Scientist: The target is a bacterial S-adenosylmethionine decarboxylase proenzyme: MDLLSSRSRGGCNGNVQFDLDMVTYEREKRSVMNTLGRHILGDLWNCDVSCLEDIDYVEKLFVRAALKAGAEVREVAFHKFAPQGVSGVVLISESHLTIHSFPEHGYASIDIYTCGDHLQPEEAFHTIVEGLKCRKYDINEIRRGAVFNT

The starting design is a 91-residue minibinder: MSIPAAAALRKRLNELYIDEDSLDLPEILRFRRLFQRAHRRERRRSRREARRAGDRALEANVDREFSALANSIETYFNKMIRQWRRRQRAQ

Where do they meet?

Colleague: Binder helices 1 and 3 cover a target helix and the loop and strand beside it. There, the target's hydrophobic V63, L67, V73 and V76 lie among acidic D56, E59 and E72 and basic K60, R64 and R74. All structures and binding effects here are computed, not measured.

Scientist: What does the first round's change, K79R in the binder, do?

Colleague: It is predicted to impair binding severely. K79, on helix 3, rests against target E59 and V76 and forms a salt bridge with E59. With arginine, the binder cannot be placed reliably. The charge is unchanged, so the broader tip may fit poorly. Lysine stays.

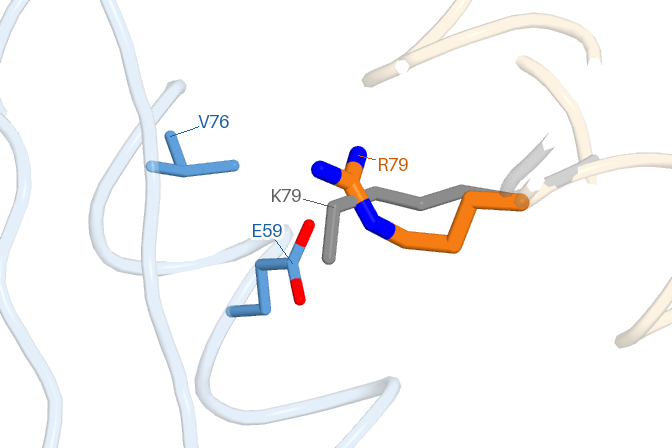
K79R is laid onto the earlier pose, with the old side chain gray, the new one orange and target E59 and V76 blue. These views use one predicted model apiece and draw its polar contacts as dashes; the text counts only contacts that most of the models share.

Scientist: And E15Q, on helix 1?

Colleague: Predicted affinity is higher, making this the best design so far. Both side chains only graze target L67, but binder I18 gains a backbone hydrogen bond to target R64. Removing the charge may help this stretch of helix settle against the target.

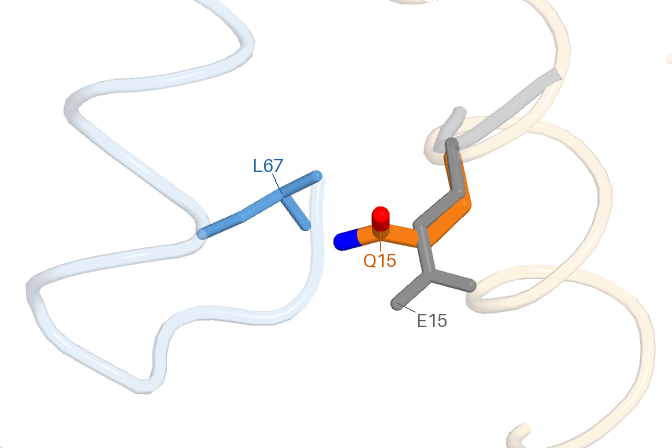
E15Q is shown beside target L67.

Scientist: What about adding E20S and Q83Y?

Colleague: The pair is predicted to bind more tightly, and both carry forward. Serine gives up the glutamate's salt bridge with target K60. Tyrosine lies against target D56, as glutamine does, but lacks its hydrogen bond to K60. These losses do not explain the gain, and this round alone cannot credit either change.

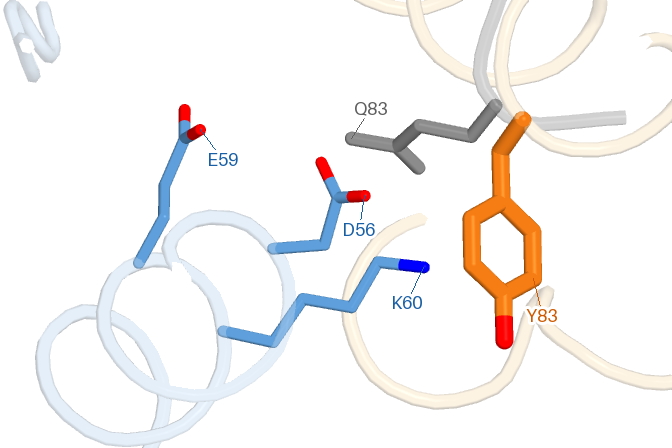
Q83Y is shown with target D56, E59 and K60.

Scientist: Next, R10Q with Y83K?

Colleague: Together they are predicted to be very harmful, and neither is kept. Binder R10 lies along target E72 and R74 and hydrogen-bonds to the R74 backbone, while binder Y83 meets target D56. The variant has no dependable placement, so its new contacts are unknown, as is each change's share of the harm.

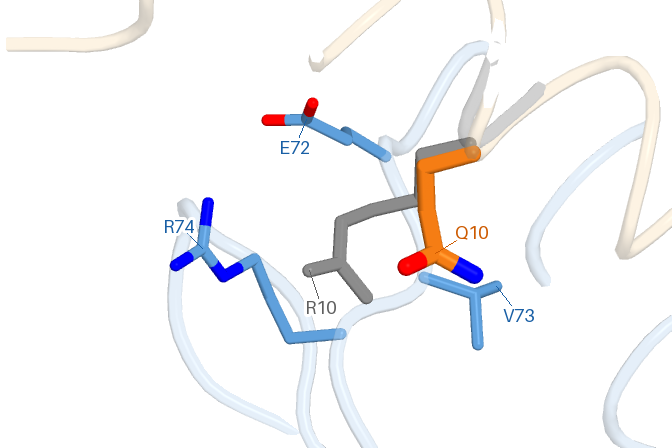
R10Q is overlaid on the earlier pose near target E72, V73 and R74.

Scientist: How does K79A fare?

Colleague: It is predicted to bind far more weakly. Alanine loses the salt bridge to target E59 and makes no lasting contact. The binder shifts: its Y17 and I18 gain hydrophobic contacts, but its R10 lets go of target R74. Given the arginine result, both the charge and shape of lysine seem to matter, and it stays.

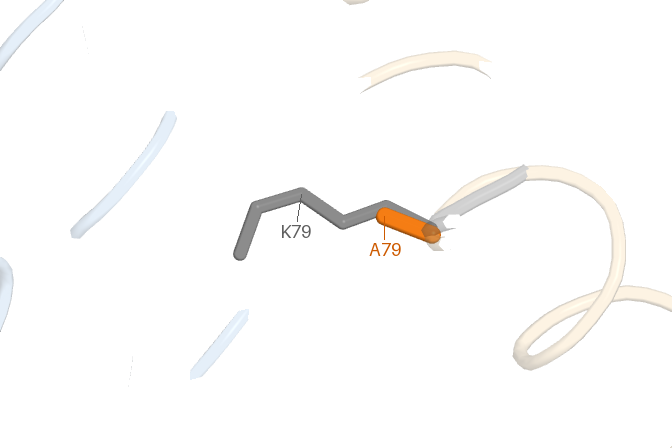
K79A is shown with the old binder laid onto the new pose and no target residue near enough to draw.

Scientist: What if R10E reverses that position's charge?

Colleague: Predicted affinity is far lower, so it is dropped. Glutamate loses the arginine's contacts and puts a negative charge near target E72, which probably repels it. Hydrogen bonds from binder N14 and S72 to the backbones of target V73 and R74, respectively, also disappear.

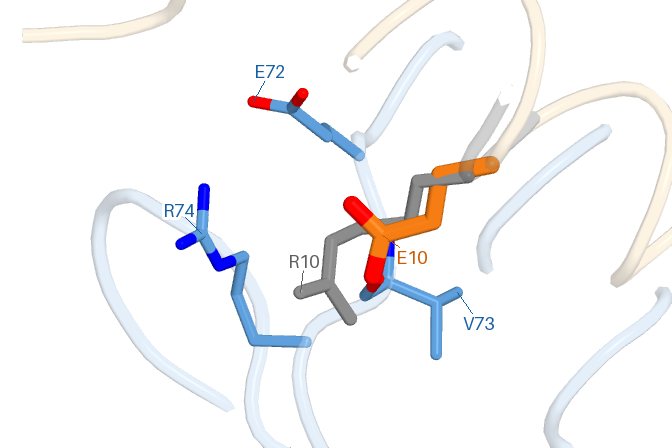
R10E appears beside target E72, V73 and R74.

Scientist: And Y83H?

Colleague: That is predicted to be harmless but no advance, so tyrosine stays. Histidine still rests against target D56 and adds hydrogen bonds to it and to target K60. Elsewhere, binder Y17 gains a hydrogen bond to target E59, while binder S72 loses its bond to target R74. The gains and the loss may cancel.

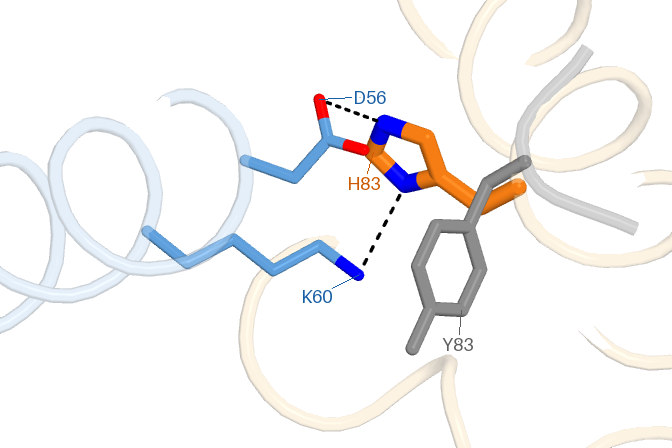
Y83H is shown with target D56 and K60.

Scientist: What happens with I18T and Y76W together?

Colleague: The variant is predicted to bind worse and is set aside. Threonine retains the isoleucine's contacts with target V63 and R64. Tryptophan presses against target V63, V73 and V76, which tyrosine only skims, yet binder N14 loses contact with V63. A more polar residue at 18 or crowding at 76 could be responsible; this round cannot separate them.

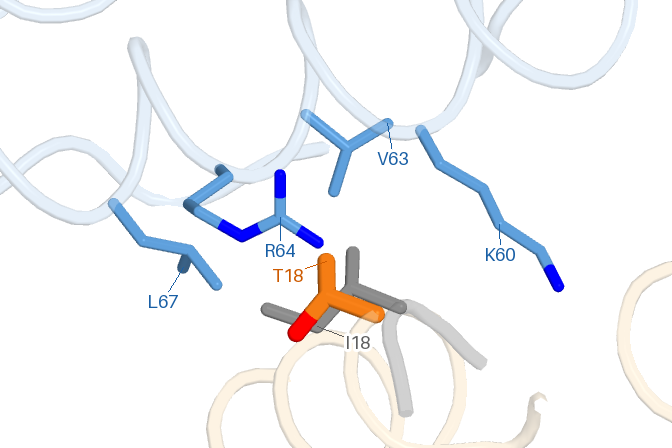
I18T is shown among target K60, V63, R64 and L67.

Scientist: And N14M with S20L?

Colleague: They are predicted to impair binding, so neither carries forward. Methionine covers the same target residues as asparagine, V63, L67 and V73, but its side chain cannot hydrogen-bond to the V73 backbone. Leucine, like serine, scarcely reaches target K60. Binder I18 and S72 also lose hydrogen bonds. The missing bonds may be the cost, though neither change is isolated.

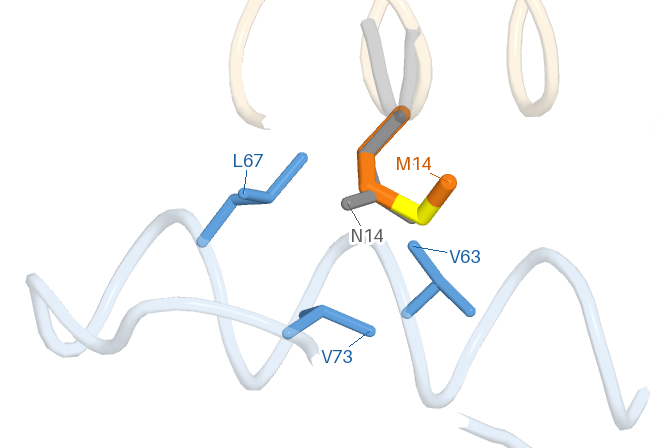
N14M is shown with target V63, L67 and V73.

Scientist: What about A7N, earlier in helix 1?

Colleague: Predicted affinity is lower, and alanine stays. Alanine just brushes target E72, whereas asparagine sits against it and forms a hydrogen bond. However, binder R10 loses its contact with E72, suggesting that the new interaction displaces a more useful one.

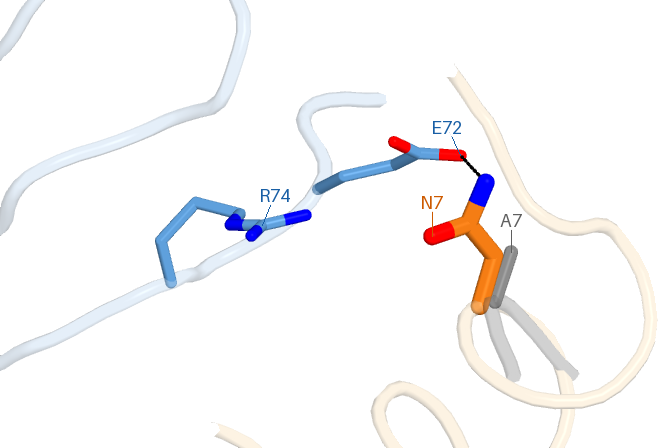
A7N appears near target E72 and R74.

Scientist: How about D19Y?

Colleague: It is predicted to be very harmful and is rejected. Binder D19 forms a salt bridge with target R64, and with tyrosine no trustworthy arrangement emerges. Losing the charge pair is a plausible cause, although the ring's bulk could contribute.

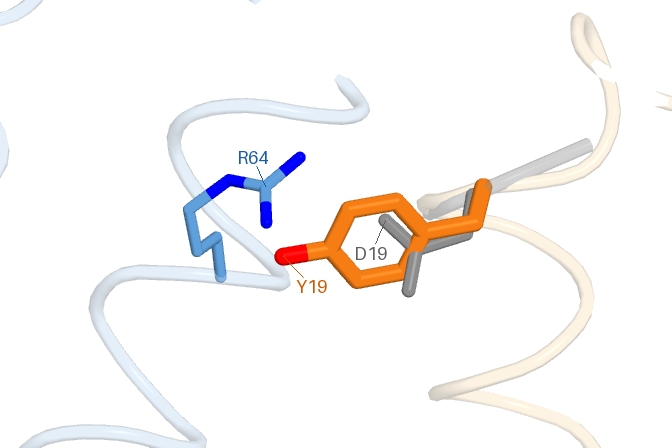
D19Y is laid onto the earlier pose beside target R64.

Scientist: What does R10I do?

Colleague: This variant is predicted to bind far worse, so arginine remains. Isoleucine still leans on target E72 but loses the contact with target R74 and the hydrogen bond to its backbone. A short, nonpolar side chain apparently cannot replace arginine's reach and hydrogen-bonding tip.

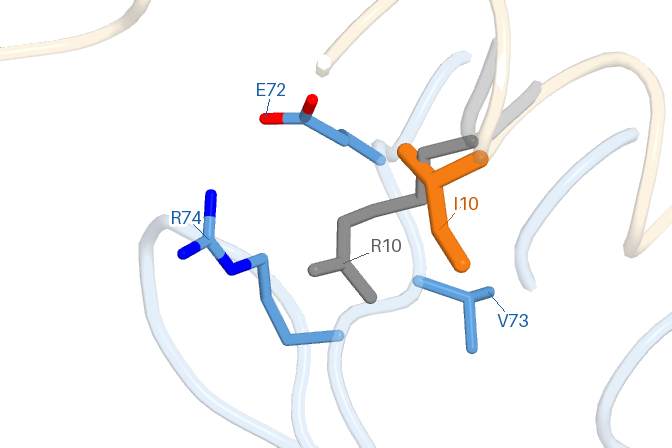
R10I is shown with target E72, V73 and R74.

Scientist: And A7K combined with R86K?

Colleague: Predicted affinity is about the same, and the best design so far stands. Lysine at 7 makes fuller contact with target E72 than alanine does. Lysine at 86 loses the arginine's salt bridge with target D56 and hardly reaches it. The effects may offset each other, or both may be small.

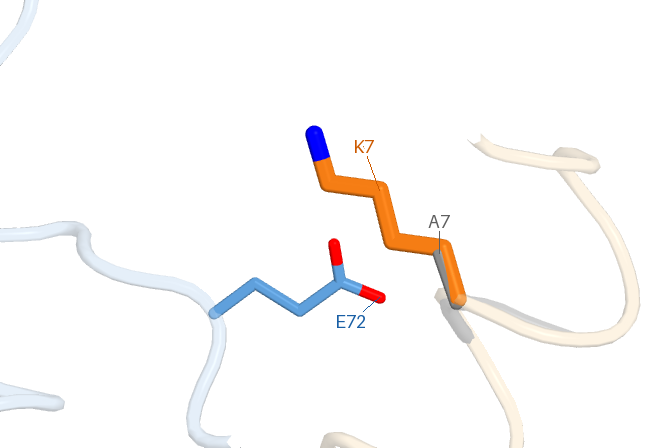
A7K is shown by target E72, with the old binder laid onto the new pose.

Scientist: What about R10A?

Colleague: It is predicted to impair binding greatly and is not kept. Alanine holds none of the arginine's contacts, and binder N14 and S72 lose their hydrogen bonds to the target backbone. Since alanine is neutral, repulsion alone is unlikely to explain the glutamate result. Every replacement lacks the long, positively charged side chain.

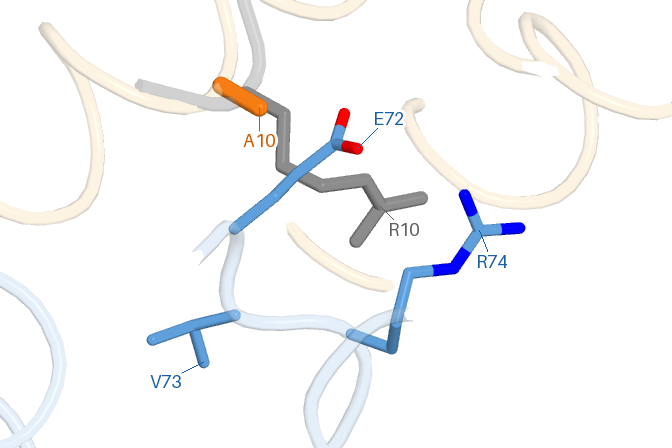
R10A appears with target E72, V73 and R74.

Scientist: And I18G?

Colleague: Predicted affinity is much lower, so isoleucine stays. Glycine keeps the backbone hydrogen bond to target R64 but has no side chain to nestle against target V63 and R64. The binder shifts, and its R10 no longer lies along target E72 and R74. Lost hydrophobic contact probably matters, and glycine may also loosen the helix.

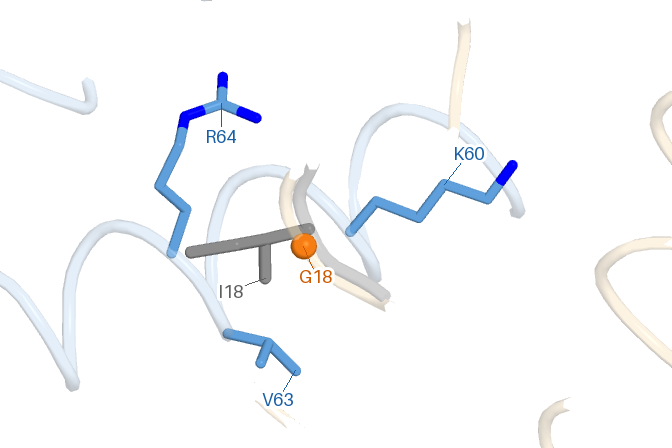
I18G is shown near target K60, V63 and R64, with the old binder laid onto the new pose.

Scientist: How does Y83Q compare?

Colleague: It is predicted to improve binding and is kept. Glutamine, the starting residue, preserves the contact with target D56 and adds a hydrogen bond to target K60. Binder Y17 and S20 gain hydrogen bonds to target E59 and K60, respectively, although binder R87 now sits near the like-charged K60. Histidine also bonds to K60 without a predicted gain, so glutamine's flexible shape may matter beyond that bond.

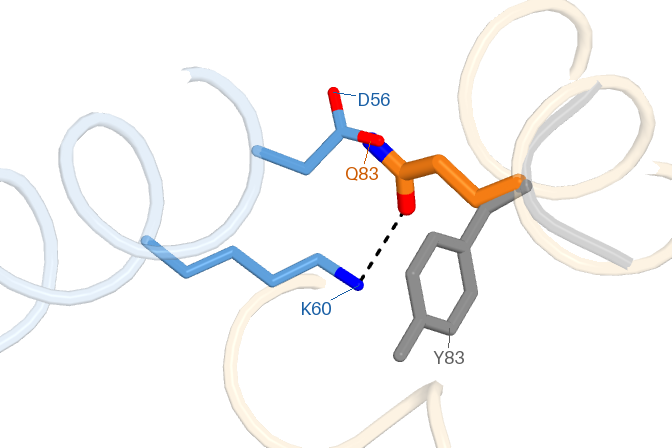
Y83Q is shown with target D56 and K60, with the old binder laid onto the new pose.

Scientist: Which design is best overall?

Colleague: The one from that last round: MSIPAAAALRKRLNQLYIDSDSLDLPEILRFRRLFQRAHRRERRRSRREARRAGDRALEANVDREFSALANSIETYFNKMIRQWRRRQRAQ

It carries E15Q and E20S, has a confidently modelled interface and is predicted to bind far better than the start. With Q83 restored, only E20S separates it from the second round's design, which points to serine as the helpful change in the third round.

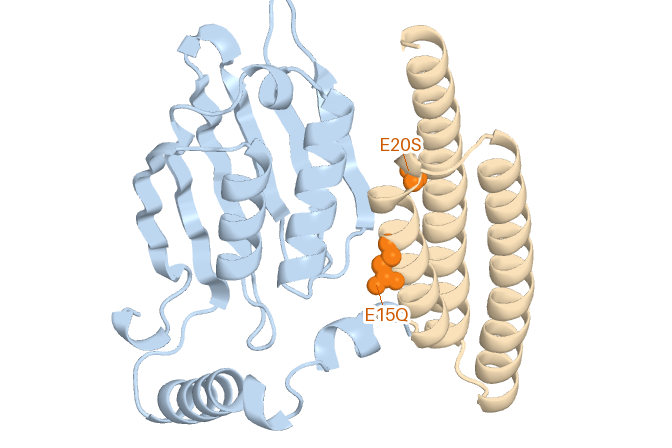
The final complex is shown with the target pale blue, the binder pale orange and the side chains that differ from the start as orange spheres.

Scientist: So what does this target want from a binder?

Colleague: On helix 1, the predictions favor arginine at 10 to span target E72 and R74, asparagine at 14 to bond to the target V73 backbone, hydrophobic isoleucine at 18 against target V63, and aspartate at 19 opposite target R64. Binder Y17 lies across target E59 and K60, and binder D21 pairs with K60. Neutral, polar residues are preferred to glutamate at 15 and 20.

On helix 3, they favor lysine at 79 for target E59 and glutamine at 83 for target D56 and K60. Binder E65 and R86 form salt bridges with target R74 and D56, respectively, though neither is shown to be essential.

Above all, the predictions argue against replacing binder R10, D19 or K79, or stripping away the I18 side chain. They also discourage adding contacts at the expense of those already in place.